# Shaping a minibinder around a phenylalanine

A phenylalanine on a short stretch of helix, flanked by lysines and acidic residues, was the landmark of this site. The target was a flavin reductase like domain-containing protein from Candidatus Pelagibacteraceae, and the binder was a helical protein of 94 residues.

Target sequence: MINNFKLALSNYPTGIICIFSKNLKGYYDSIIINSFASVSLKPLLVLWSLDKKSSKFNVFKNSKNHIVVILSGNQKKITKELAFQKDQISKKEFSNILKKSICYFTCSKNKVIKAGDHLTFFLKINKISQIKKNRPLIYYKKKFLIL

Starting binder: SDDDGDDGYVLRLLIIFGIYDGDENSEKVLKYAKEFFRLQSKNPGISFKKQVKEFVDLLDKFEENKKDKKKQKKIVKEFERFIKRLKKYIKEKN

Co-folded model of the target and the binder:
């Protein structure tokens, strides 16, 4: 199943994004993705896609709000920890991650589309918070880089 | 399948983090990473925060030695020992 598609896409540099969702108990679920894109200016829309077989599928499918975080180069270690952590994180941990990020978007779902074996979330941006000049985390040529 | 669900997610993460390249040692790291994900999913009431930090430290150690296959083979054994300690931890918490 690994094929020329993944090889070809490894030549397309991406940012590294963390998506958060708050649960009913005030804790946060997270997922690390690189399938993020901007979509529209009127309204402000972005998108990301989630595998229907992900153990976090129902968490993000059923949540009303997604928080989209553009990660900073100084967050390389915490990014790996978030990626391998199935545990939910506290509000304090979440807040610390946001403070160190380049920026984050508070979003609501605009449209959810079935896209093959994924759902694609079109997210309306309700708030843009902080825009720092830190270097981003990126993926390029199978390398996890600070640009 | 390695291309979908959490197994596919883990593979993509290890590719993104510069760990997986299809080599024998990286295939074994992939196996242990999948197992770690599965054990966490099966035990949602147990905190794995310390174990995640340990696992990421092993990933960093593996990546830092990508040009030394003998050393990477030794680090793969550290991943195996990590999984054994993890299973013992789960048993003690249950």
């Amino acid at each position: 199943m690994i094929n020329n598609f993944k090889l070809a896409l490894s030549n397309y540099p991406t940012g590294i994004i963390c998506i958060f969702s708050k649960n009913l108990k005030g804790y946060y679920d997270s997922i690390i993705i690189n399938s993020f894109a901007s979509v529209s200016l009127k309204p402000l829309l972005v998108l990301w896609s989630l595998d229907k077989k992900s153990s976090k599928f129902n968490v993000f499918k059923n949540s009303k709000n997604h928080i989209v975080v553009i990660l900073s180069g100084n967050q390389k270690k915490i990014t790996k920890e978030l990626a391998f952590q199935k545990d939910q994180i506290s509000k304090k941990e979440f807040s610390n991650i946001l403070k160190k990020s380049i920026c984050y978007f508070t979003c609501s779902k605009n449209k959810v589309i079935k896209a093959g074996d994924h759902l694609t979330f079109f997210l309306k941006i309700n708030k843009i918070s902080q825009i720092k000049k830190n270097r981003p985390l990126i993926y390029y040529k199978k390398k996890f880089l600070i640009l | 399948s390695d291309d979908d669900g959490d197994d596919g997610y883990v593979l993509r993460l290890l590719i993104i983090f510069g760990i997986y390249d299809g080599d024998e040692n990286s295939e074994k790291v992939l196996k242990y990473a999948k197992e770690f994900f599965r054990l966490q999913s099966k035990n949602p009431g147990i905190s794995f925060k310390k174990q995640v930090k340990e696992f990421v430290d092993l990933l960093d150690k593996f990546e830092e030695n990508k040009k030394d296959k003998k050393k990477q083979k030794k680090i793969v054994k550290e991943f195996e020992r990590f999984i054994k300690r993890l299973k013992k931890y789960i048993k003690e918490k249950n």

Every structure and verdict here came from computation, and none from measurement. At the start, the binder's three helices surrounded that phenylalanine, target F84. Each candidate was built from, and compared with, the best design so far, called the parent sequence. All substitutions were in the binder.

## 1. Candidate F36L, F48L, D60Y

Our calculations indicated that F36L, F48L and D60Y strongly disfavored complex formation. The leucines preserved the existing contacts at their positions. On binder helix 3, however, D60 had formed salt bridges with target K77 and K80. Tyrosine lay against these lysines and hydrogen-bonded to the K77 backbone, but could not offset their charge, a plausible cost.

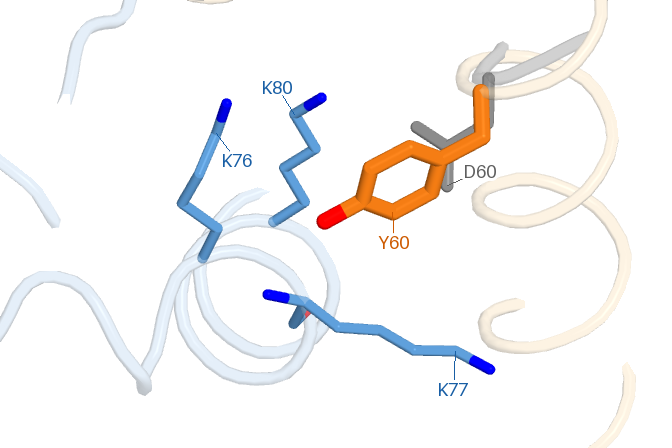
D60Y near target K77 and K80, with the old side chain gray, the new one orange and target residues blue. The close-ups each come from a single predicted structure, whose polar contacts are dashed; a bond that most other predictions lack is treated as absent in the text.

## 2. Candidate G5D, I16A

With G5D and I16A, the binder's predicted hold tightened. In helix 1, alanine gave up isoleucine's packing on target Y139 but rested against F144 and extended its backbone hydrogen bonding to K142. Loop residue 5 lost its backbone hydrogen bond to target D51. Neither substitution could be credited alone, and the pair became part of the parent sequence.

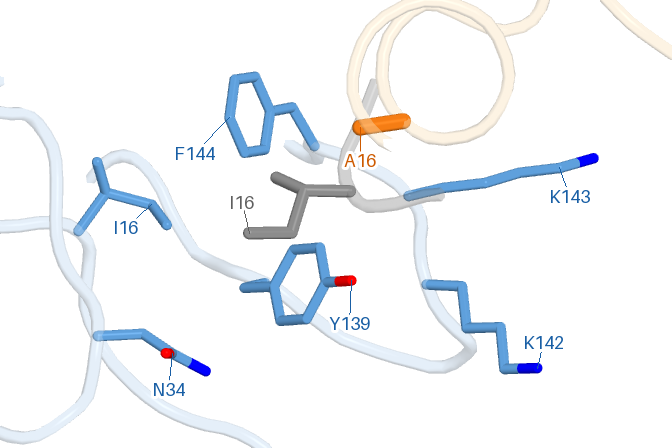
I16A beside target Y139, K142 and F144.

## 3. Candidate I15T, Q40F, L59R

Relative to the parent sequence, I15T, Q40F and L59R made the predicted interaction far weaker. The complex could not be modelled reliably, leaving only the old contacts as clues. Binder Q40 had hydrogen-bonded to the backbone of target F84 and K86, which a phenyl ring cannot do, and L59 had given F84 a nonpolar neighbor. Binder I15 had only grazed the target.

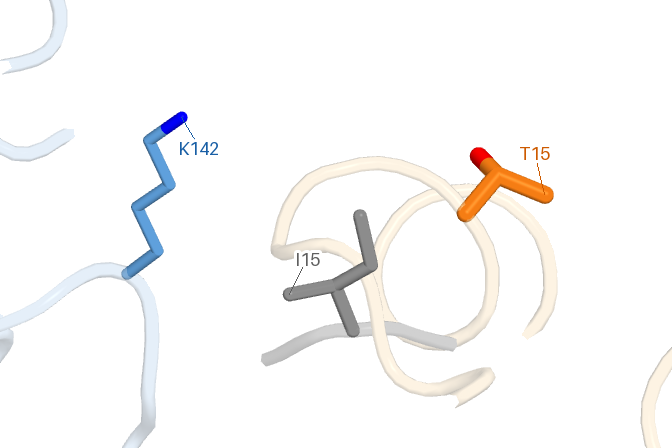
I15T near target K142, with the variant laid onto the parent's pose.

## 4. Candidate Q40R, K49Q

The Q40R, K49Q form was predicted to perform worse than its parent. Arginine kept the hydrogen bond to the target F84 backbone but not that to K86. On helix 3, glutamine bonded to the backbone of target Q88 and gave up the salt bridge with E93. Binder K53 took over that bridge, apparently without making up the loss.

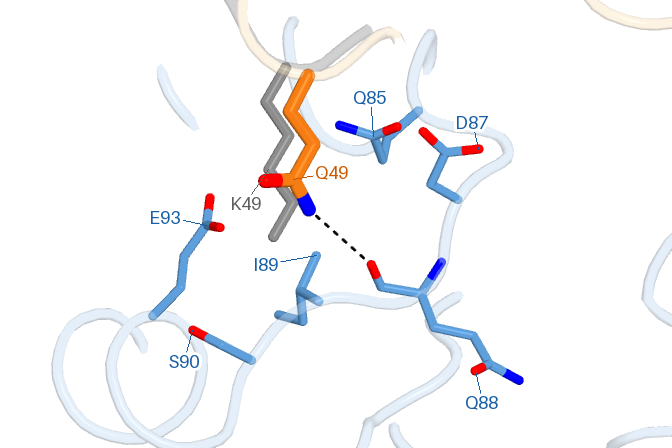
K49Q near target D87, Q88 and E93.

## 5. Candidate D4W, Y9M

In the calculations, D4W and Y9M greatly disfavored binding. Tryptophan removed a like-charge encounter with target D51 but also lost the packing on target K53. Binder Y9 had hydrogen-bonded to the target A83 backbone, whereas methionine, which has no hydroxyl, found no lasting partner.

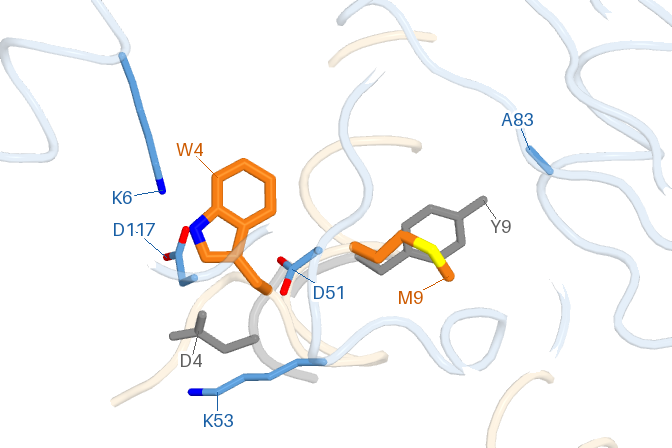
D4W and Y9M with target K6, D51, K53 and A83.

## 6. Candidate L13F, D60F

With L13F and D60F, the modelled grip loosened. The larger residue 13 reached target I32 and F144 but left F84. Residue 60 again traded its salt bridges with target K77 and K80 for mere packing, suggesting that a ring was a poor replacement for the charge.

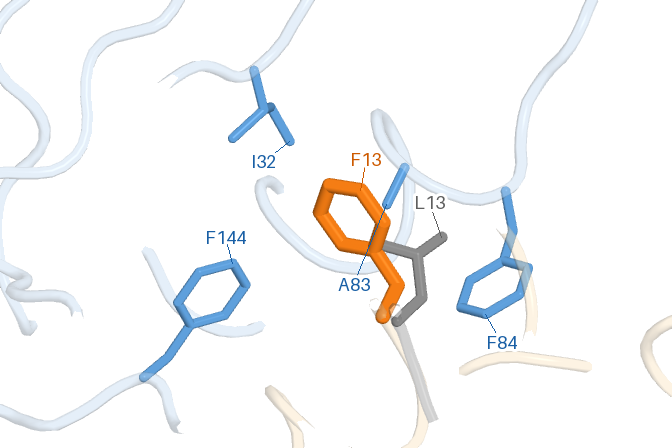
L13F among target I32, A83, F84 and F144.

## 7. Candidate D3H, D4W, R12V

D3H, D4W and R12V weakened the predicted interaction. Tryptophan again lost the contact with target K53, histidine found no stable partner, and valine only brushed target Y139. These small contact changes did not clearly explain the result.

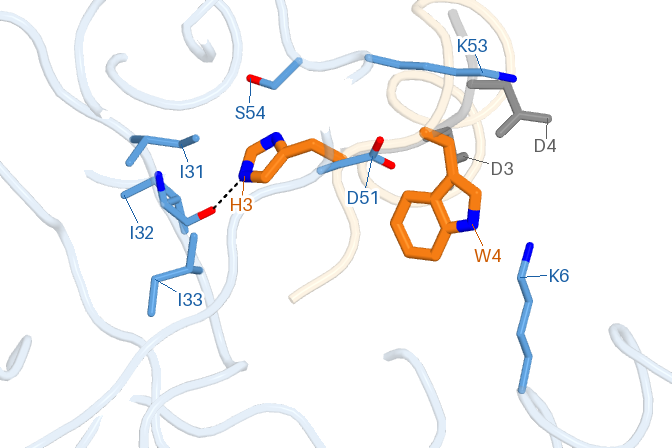
D3H and D4W near target K6, D51 and K53.

## 8. Candidate L11E, A16I, S41G

The L11E, A16I, S41G form was predicted to outperform its parent. Binder L11 had made no consistent contact, whereas glutamate formed a salt bridge with target K6. The restored isoleucine nestled against target N34 and Y139, replacing alanine's backbone hydrogen bonds, while glycine lost serine's hydrogen bond to target K86. The pose shifted too, bringing binder D5 against target K53, so the gain had no single clear source. All three were carried forward.

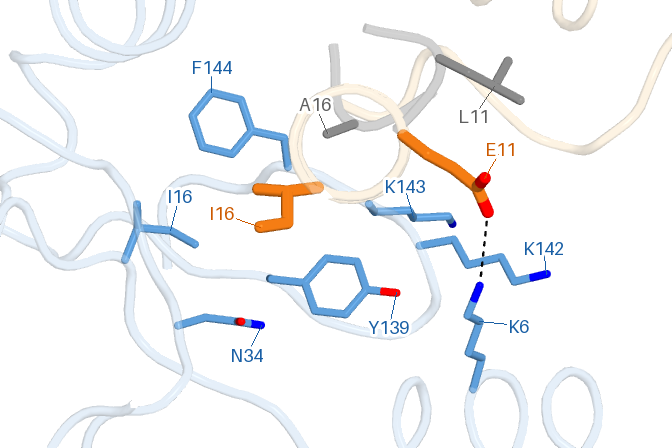
A16I and L11E with target K6, N34 and Y139.

## 9. Candidate V10Y, L59V

Our calculations indicated that V10Y and L59V heavily disfavored the complex. Valine, shorter than leucine, no longer reached target F84, and tyrosine lost even the glancing contact that V10 had made there. Uncovering the ring may have been costly, although the binder's N-terminal loop also lost contacts.

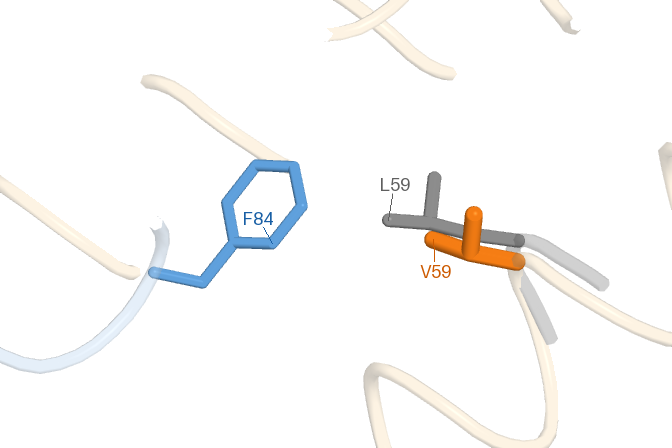
L59V beside target F84.

## 10. Candidate I16Y, I46R, D60Y

With I16Y, I46R and D60Y, the predicted hold became much looser. Tyrosine at 16 kept target Y139 but lost N34, and residue 46 remained peripheral. Once more, an aromatic residue 60 forfeited the salt bridges with target K77 and K80, a feature shared with candidates 1 and 6.

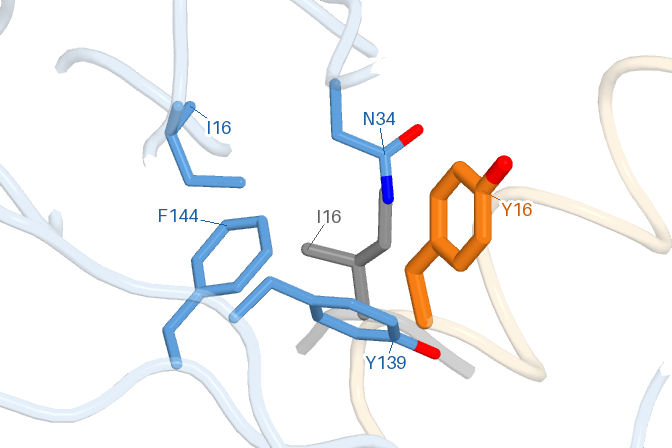
I16Y near target N34 and Y139.

## 11. Candidate Y9H, Q40N, D57N

Compared with the parent sequence, Y9H, Q40N and D57N gave a weaker computed interaction. Histidine still touched target I31 but lost tyrosine's hydrogen bond to the I32 backbone. Asparagine at 40, one carbon shorter than glutamine, no longer bonded to the target K86 backbone. At 57, a salt bridge with target K77 became a neutral hydrogen bond. Each conservative substitution thus gave up something specific.

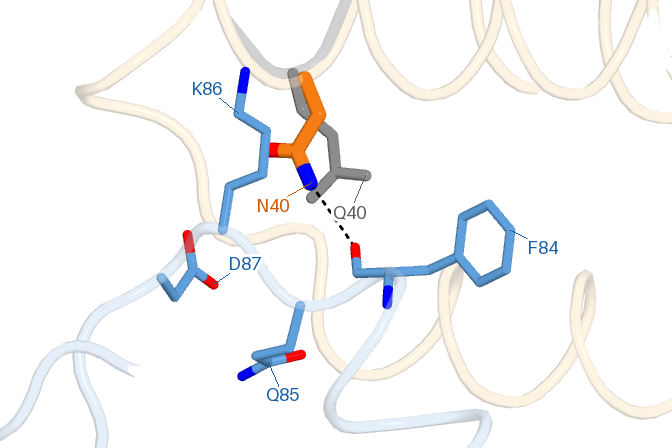
Q40N beside target F84 and K86.

## 12. Candidate I16L, K53R, F55G

The I16L, K53R, F55G form fared worse than its parent in the predictions. Leucine retained target Y139 but not N34, and arginine touched target E81 without lysine's salt bridge. Glycine removed a ring that had leaned on target F84, and may also have destabilized helix 3.

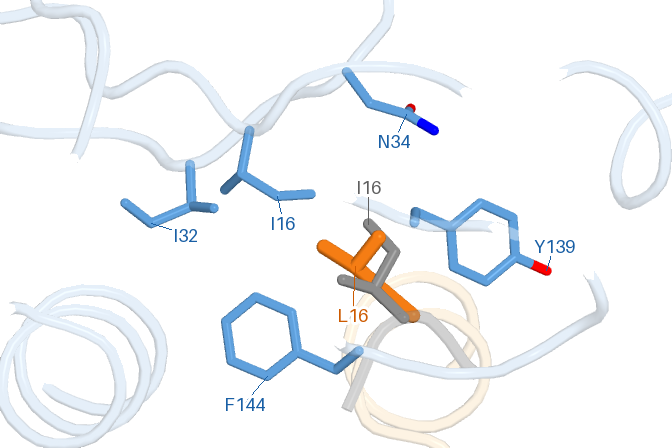
I16L near target N34 and Y139.

## 13. Candidate L14Y, Q40D, I46H

Computation suggested that L14Y, Q40D and I46H sharply disfavored association. Tyrosine lost leucine's contact with target F84. Aspartate kept hydrogen bonds to target K86, but lost the one to the F84 backbone and placed a negative charge near target D87, a likely repulsion. Residue 46 stayed at the margin.

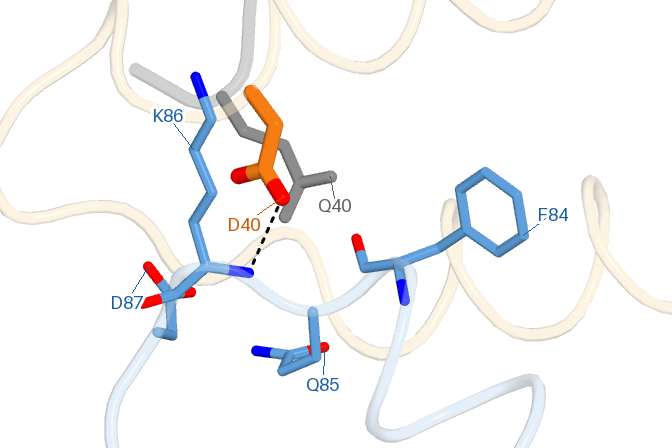
Q40D near target F84, K86 and D87.

## 14. Candidate L14Q, D57S

With L14Q and D57S, the expected hold slackened greatly. Polar glutamine, like tyrosine before it, failed to stay against target F84, and serine lost the salt bridge with target K77. The pose shifted and the binder's N-terminal loop shed contacts, perhaps because these anchors were gone.

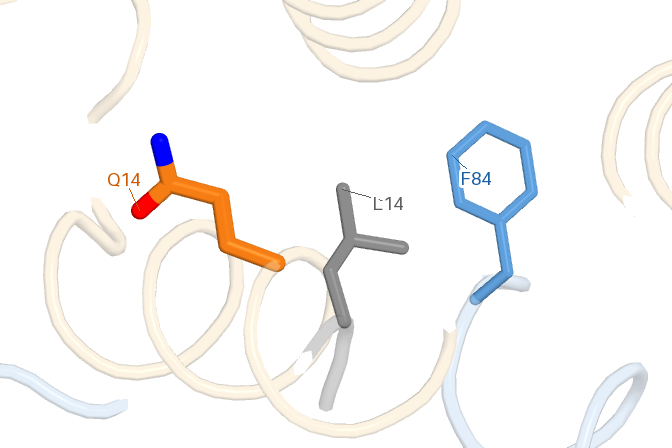
L14Q beside target F84.

## 15. Candidate R12F, I15E

Relative to the parent sequence, R12F and I15E made the predicted interaction stronger. Phenylalanine exchanged arginine's hydrogen bond to target N34 for packing on I33 and N34. Glutamate left target Y139 and joined binder E11 in pairing with target K6. Added nonpolar contact and complementary charge could each have helped, and both substitutions were kept.

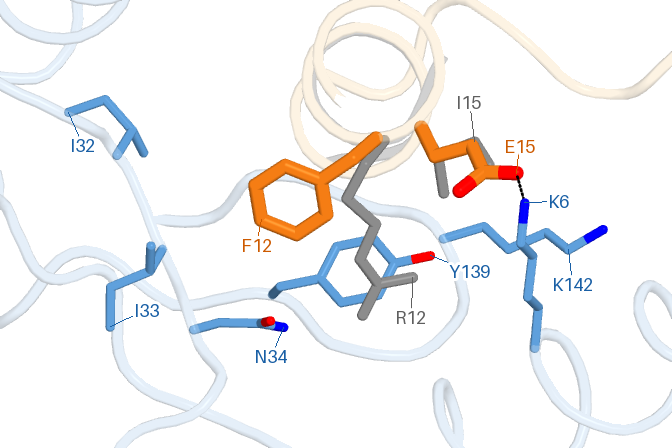
I15E and R12F with target K6, I33, N34 and Y139.

## What the target wants from a binder

Candidate 15 was the best overall, with a confidently modelled interface and far better predicted binding than the start. It carried G5D, L11E, R12F, I15E and S41G.

Final binder: SDDDDDDGYVEFLLEIFGIYDGDENSEKVLKYAKEFFRLQGKNPGISFKKQVKEFVDLLDKFEENKKDKKKQKKIVKEFERFIKRLKKYIKEKN

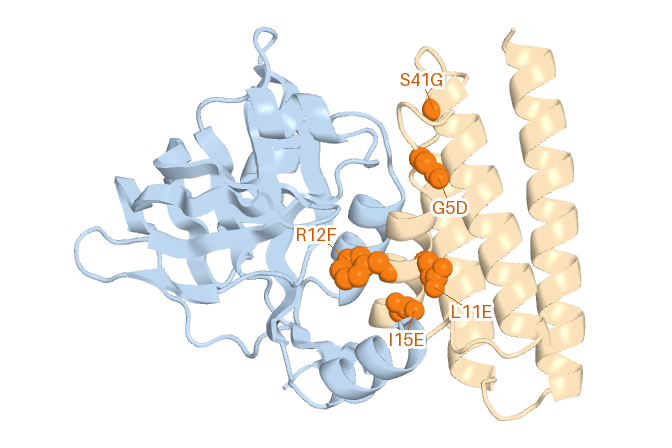
The final complex, with the target pale blue, the binder pale orange and side chains that differ from the start as orange spheres.

Because substitutions came in groups, the preferences at single positions are inferences. The predictions favored a hydrophobic collar around target F84, made of binder L13, L14, F17, F37, V52, F55 and L59. Along helix 1, they favored F12 against target I33 and N34, I16 against Y139, and Y9 bonded to the I32 backbone. Glutamine suited binder position 40, where no replacement was seen to bond to the backbone of both target F84 and K86.

Around this core, the predictions favored complementary charges: binder E11 and E15 facing target K6, D57 and D60 facing K77 and K80, and binder K49 and K53 facing target E93 and E81. They disfavored candidates that shrank the collar or made it polar, put an aromatic ring at binder position 4 or 60, or brought an acid close to target D87.